User: The target is a NIPSNAP family protein from an Acidobacteriota bacterium: MVLLKISYHLRAHHVAEYDRVFAERTLPLIREHGFRFWGIWRTIVGDAQEYLELWEFDSIVDFDESWKRLMADPRLKSIFEITGPMVENENLSLFEPSLPGETVISMRRE

The starting minibinder has 83 residues: MYRFYLKYNKIMKNENSIEGKSLNSFDSLTTDDSLDTIEEAFKKTKHKKIVKDFVNHLRYLKSQGYTKRELKILFMAFLIDKV

The predicted pose of the binder on its target:
Amino acid sequence: MVLLKISYHLRAHHVAEYDRVFAERTLPLIREHGFRFWGIWRTIVGDAQEYLELWEFDSIVDFDESWKRLMADPRLKSIFEITGPMVENENLSLFEPSLPGETVISMRRE
Amino acid sequence: MYRFYLKYNKIMKNENSIEGKSLNSFDSLTTDDSLDTIEEAFKKTKHKKIVKDFVNHLRYLKSQGYTKRELKILFMAFLIDKV
């Protein structure tokens, strides 16, 4: 199991519009390509308007295949033209379980 | 994911290269030769230290049984994020 972490800061005054576009357009499209969603969070204490996204894959290879399908989807361009200017300081990390026996494979299985 | 989308597409448009450094040799070389080639390719760039540190991490992962395919995927993700 591999976990994809994406973090970024949202530029001021975009929270409502960003959350709406993410829920209505971004999330459904990314899910079509095998990204299993763990959640999206915004800071309450910490850097103002910092966002955290977590996505699950079966393996490093599954991540690569899913990523390639997503990046090839022409619908991403129109979404990112809306949301891209709102976002800054993006970081990407891949994680493997440190304690495999204590790791939940999916947070939203039924 | 906007920055990563742009960078991924730029790499694919430029024949699998970044900052003028082709990644195509990774497929044709052994794992050890590929990692040595990558480290050498970035030696004279501002990214020398972070690439060297990550290549050493990939050497460790190889010792733990990670495949050449997996290491290439991890290096691409590193490039998209850090380079």

Where does it sit?

Advisor: All structures and binding changes here are computational predictions, not observations. The binder's N-terminus and helix 1 meet a hydrophobic patch around target W67, M71 and F80 and hydrogen-bond to target E90. Binder helix 5 runs from target I60 and V61 to the strand carrying N91 and L92.

User: Binder R3 hydrogen-bonds to target E90, E70 touches target I60, A77 grazes target L92 and L94, and D81 hydrogen-bonds to the target L92 backbone. After R3A+E70A+A77L+D81K, is binding more or less avid?

Advisor: Far less avid, by prediction. No reliable bound arrangement emerges, so contacts cannot say which edit matters.

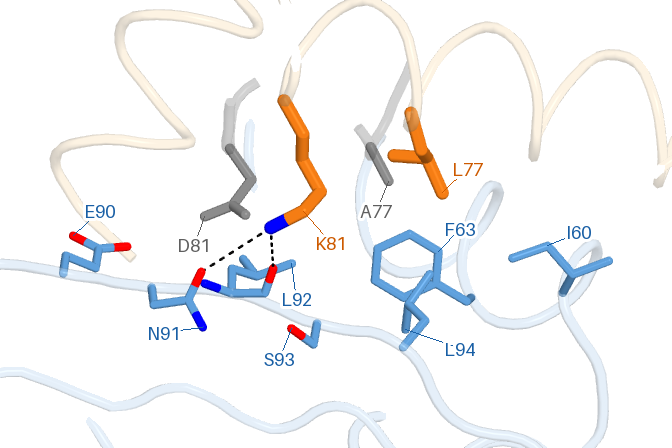
D81K and A77L near target F63, N91, L92 and L94, with old side chains gray, new ones orange and target residues blue. Here and below, any dashes link polar atoms that lie close in one sampled model; the text follows the consensus of the predictions, so the two can differ.

User: Binder D81 also rests against target N91 and L92. What's the outcome of D81N alone?

Advisor: A predicted reduction. Asparagine keeps the backbone bond and adds a bond to target N91. Its shape is similar, so the lost charge may be the cost.

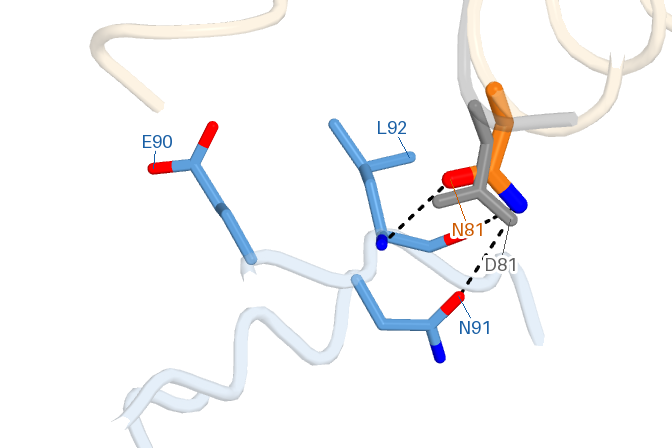
D81N beside target E90, N91 and L92.

User: Binder F4 touches target W67 and E90 through L92, Y66 touches target I60 and hydrogen-bonds to E96, and R69 forms a salt bridge with target E65. True or false: F4L+Y66K+R69E+D81N costs binding.

Advisor: False; predicted binding is retained, and the start remains the running best. Binder L4 loses target W67 and E69 loses the bridge, while K66 pairs with target E96. Something apparently offsets D81N, perhaps that new pair.

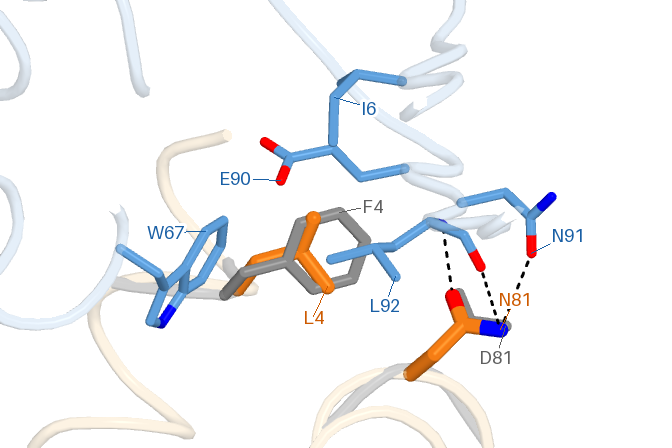
F4L and D81N among target I6, W67, E90, N91 and L92.

User: After F4H alone, replacing that ring between target W67 and the strand, is binding more or less avid?

Advisor: More avid, the model suggests, making this the running best. Histidine keeps the same neighbors, and binder Y5 gains target K77. A more polar ring may better suit a spot bordered by target E90 and N91.

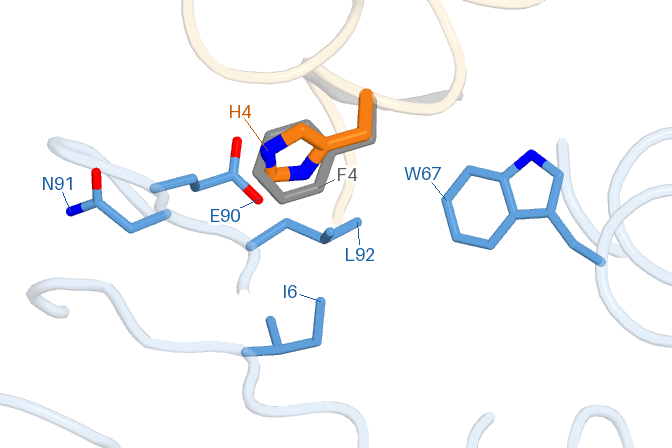
F4H among target W67, E90, N91 and L92.

User: Binder Y8 lies against target W67 and M71, and R69 meets target V61 and E65. What's the outcome of Y8W+R69E?

Advisor: A predicted improvement, and both edits join the running best. Binder W8 keeps both partners, while E69 only brushes target V61. The broader ring plausibly covers the hydrophobic patch better, though neither edit is isolated.

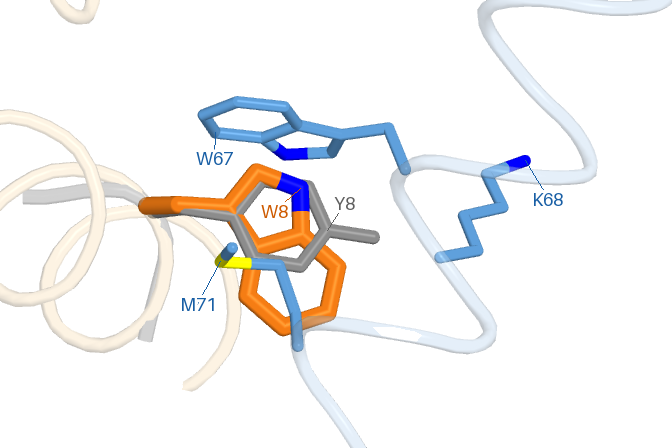
Y8W against target W67, K68 and M71.

User: Binder Y66 contacts target I60 and E96, and D81 holds the target strand. True or false: Y66R+D81E costs binding.

Advisor: True, the predicted loss is large. Binder R66 forms a salt bridge with target E96 and E81 keeps the strand contacts, but binder R3 and H4 each lose an interaction with target E90. The longer acid may shift the neighboring N-terminus, though Y66R could contribute.

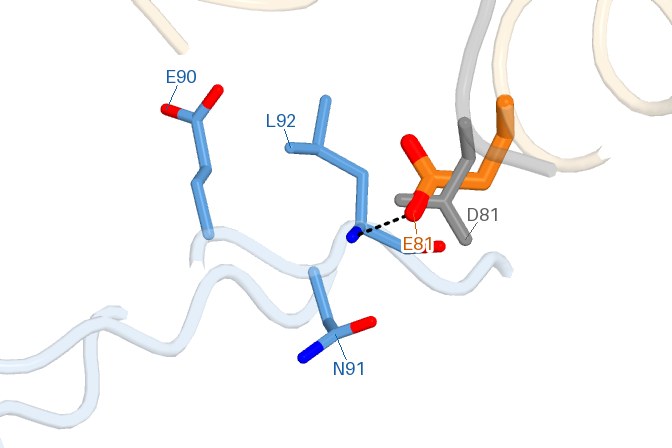
D81E beside target E90, N91 and L92.

User: Binder Y5 nestles among target M71, L76, K77 and F80, and E70 touches target I60. After Y5E+E70D, is binding more or less avid?

Advisor: Far less avid in the model, with no dependable placement. A charge replacing a ring in hydrophobic surroundings is a likely cause, but E70D may share the blame.

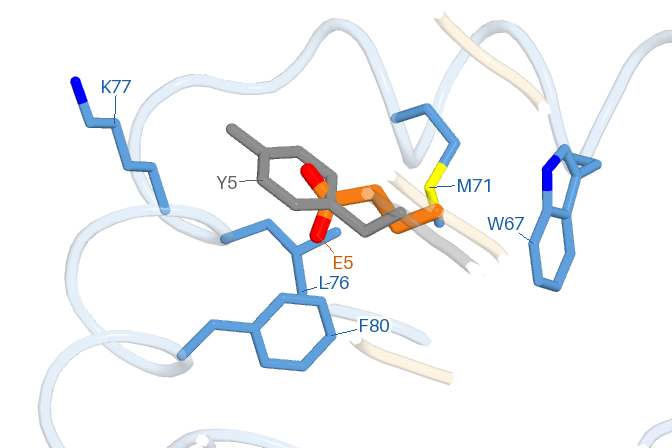
Y5E near target M71, L76, K77 and F80.

User: What's the outcome of D81S, shortening the binder side chain against target N91 and L92?

Advisor: A large predicted reduction. Serine still bonds to the target L92 backbone but loses N91, and binder R3 loses a bond to target E90. The L92 bond alone seems insufficient.

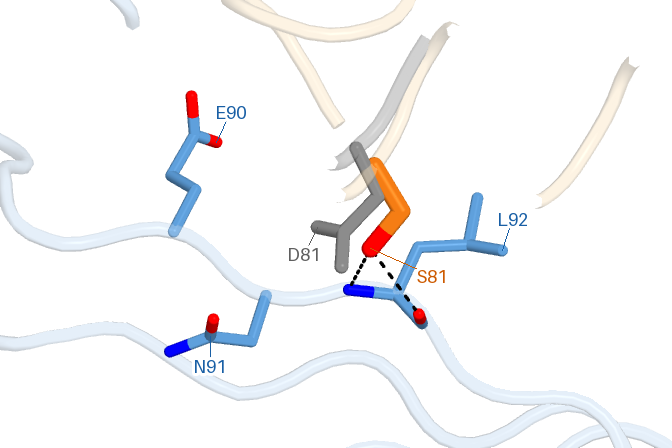
D81S beside target E90, N91 and L92.

User: Binder N9 has no lasting contact with the target. True or false: N9Q costs binding.

Advisor: False; predicted binding holds level, and the edit is not kept. Glutamine reaches the target M71 backbone, but this hydrogen bond may merely replace one to water.

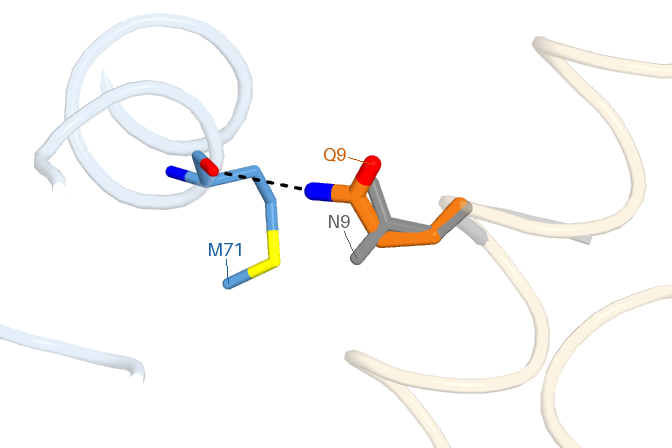
N9Q beside target M71.

User: Binder M1 touches target W67 and F80, E70 touches target I60, I73 covers target I60, V61, F63 and D64, and D81 meets the strand. After M1L+E70M+I73F+D81E, is binding more or less avid?

Advisor: Far less avid, by prediction. No trustworthy complex forms, leaving the individual effects unexplained.

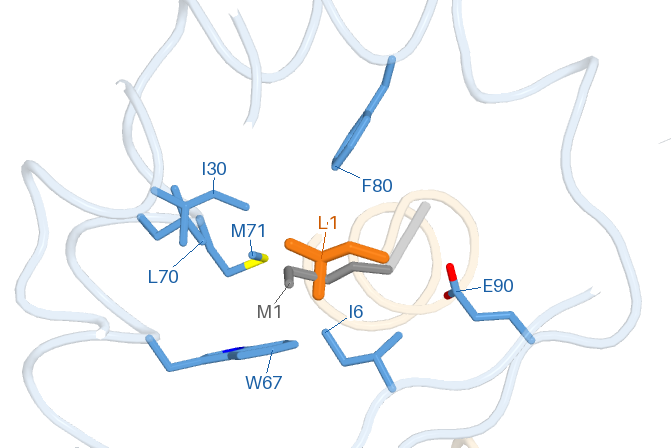
M1L near target I6, W67, F80 and E90.

User: Binder H4 sits against target W67, E90, N91 and L92. What's the outcome of H4L?

Advisor: No meaningful predicted shift, so histidine stays. Leucine touches target I6 and L92, and its backbone bonds to target E90, perhaps balancing the lost ring contacts.

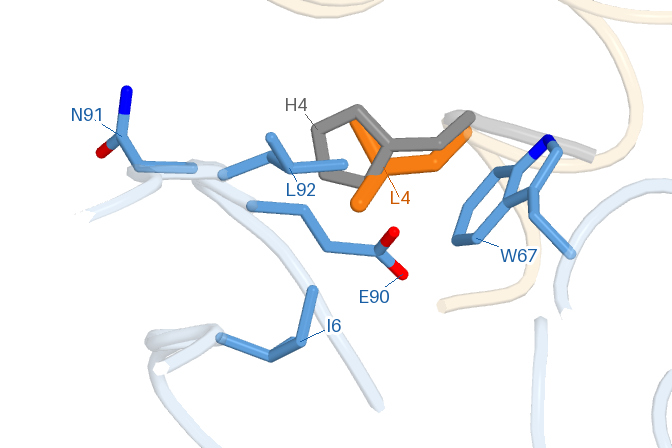
H4L among target I6, W67, E90, N91 and L92.

User: Binder E15, S28 and S34 make no persistent target contact, while I80 touches target W67. True or false: E15P+S28T+S34A+I80L costs binding.

Advisor: False; predicted binding improves, and all four enter the running best. Binder L80 still meets target W67, the other three stay off the interface, and binder W8 gains target K68. Leucine may fit better, or proline may stiffen its loop and alanine steady its helix; the contacts don't settle it.

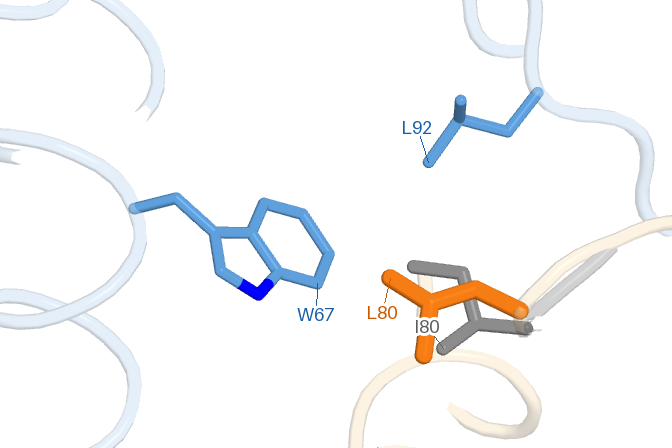
I80L near target W67 and L92.

User: Binder M1 now touches target I6, W67 and F80, and I73 covers target I60, V61, F63 and D64. After M1W+I73A, is binding more or less avid?

Advisor: Less avid, the model suggests. Tryptophan reaches further target residues, including I30, F35 and W55, and hydrogen-bonds to target E53. Alanine retains only target D64, and binder E69 ends up near the like-charged target E65. Losses along helix 5 may outweigh any gain, or tryptophan may itself fit poorly.

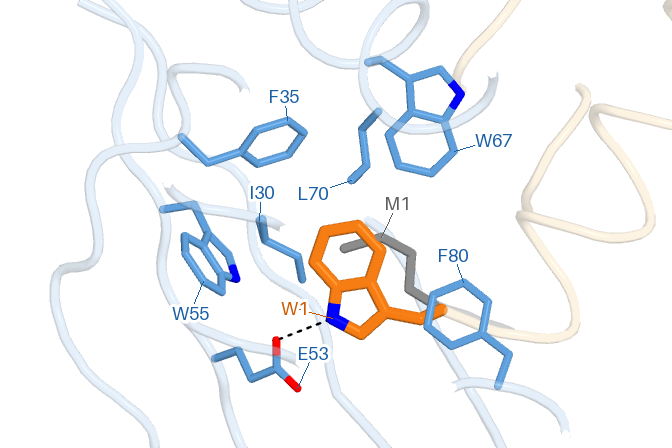
M1W among target I30, F35, E53, W55, W67 and F80.

User: Binder E69 rests on target V61, and binder E70 on target I60. What's the outcome of E69R+E70F?

Advisor: A large predicted reduction. Both contacts persist and the bridge to target E65 returns, but binder Y66 loses target I60 and E96. The bulky phenylalanine may displace it.

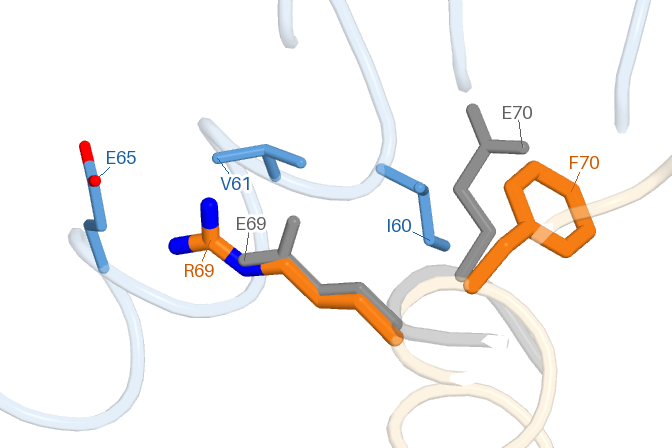
E69R and E70F beside target I60, V61 and E65.

User: Binder E69, E70 and I73 gather around target I60 and V61, while A77 skims target L92 and L94. True or false: E69K+E70W+I73P+A77L costs binding.

Advisor: True, much predicted binding is lost. Binder W70 spreads over target S59, I60 and V61, and L77 reaches target F63 and L92, but P73 loses target V61 and F63. Proline may distort helix 5, though its effect is not isolated.

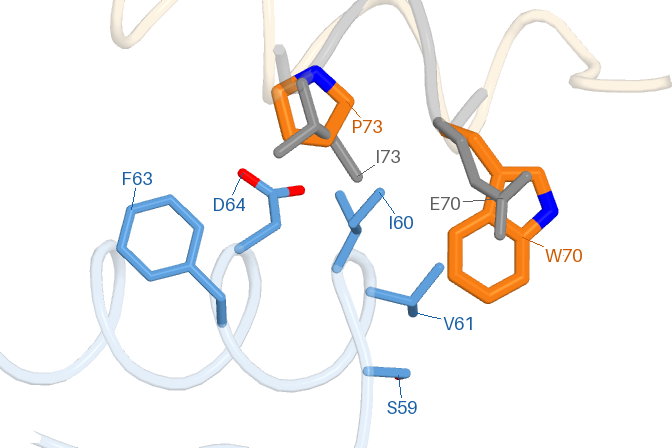
I73P and E70W near target S59, I60, V61, F63 and D64.

User: Binder L74 touches target I60, and D81 bonds to the target L92 backbone. After L74Y+D81M, is binding more or less avid?

Advisor: Far less avid, as modelled. Tyrosine keeps target I60. Methionine lies along target L92, S93 and L94 without the hydrogen bond, and binder R3 and H4 lose contacts with target E90. Losing that polar anchor probably contributes.

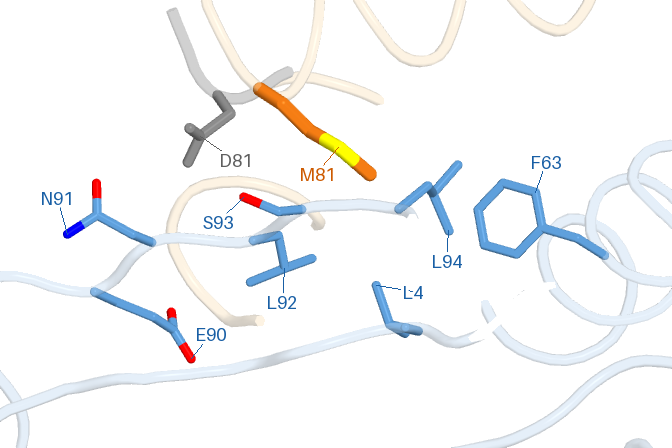
D81M near target N91, L92, S93 and L94.

User: Which design is best overall?

Advisor: The one carrying F4H+Y8W+E15P+S28T+S34A+R69E+I80L, predicted to bind far better than the start, with a confidently modelled interface: MYRHYLKWNKIMKNPNSIEGKSLNSFDTLTTDDALDTIEEAFKKTKHKKIVKDFVNHLRYLKSQGYTKEELKILFMAFLLDKV

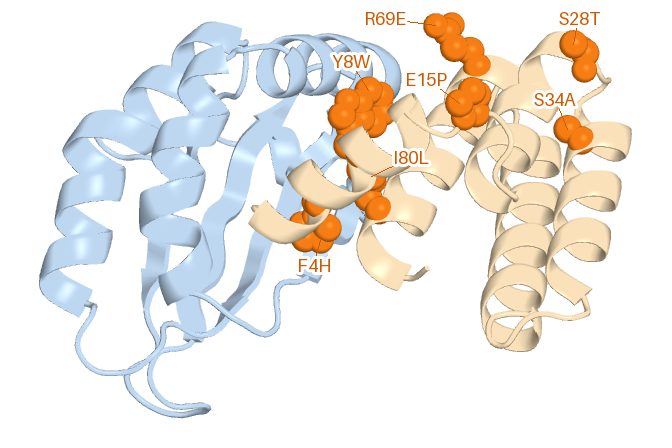
The final complex, with the target pale blue, the binder pale orange and side chains that differ from the start as orange spheres.

User: What does this target want from a binder?

Advisor: The predictions favor hydrophobic cover for target W67, M71 and F80, supplied by binder M1, Y2, Y5, W8 and L80, with the binder's first three residues making backbone hydrogen bonds to target E90. At binder position 4, histidine beats phenylalanine, and leucine does about as well as histidine.

At the target strand, they favor aspartate at binder position 81, apparently for both its charge and its short reach. Asparagine and serine each fall short despite keeping the bond to target L92. Around target I60, they favor keeping binder Y66, E70, I73 and L74, although that evidence comes only from combined edits.

They disfavor variants with a charge at binder position 5, a replacement for E70, or alanine, proline or phenylalanine at 73, again only in combinations. Extra contacts and salt bridges do not by themselves improve predicted binding, especially when existing interactions are disturbed.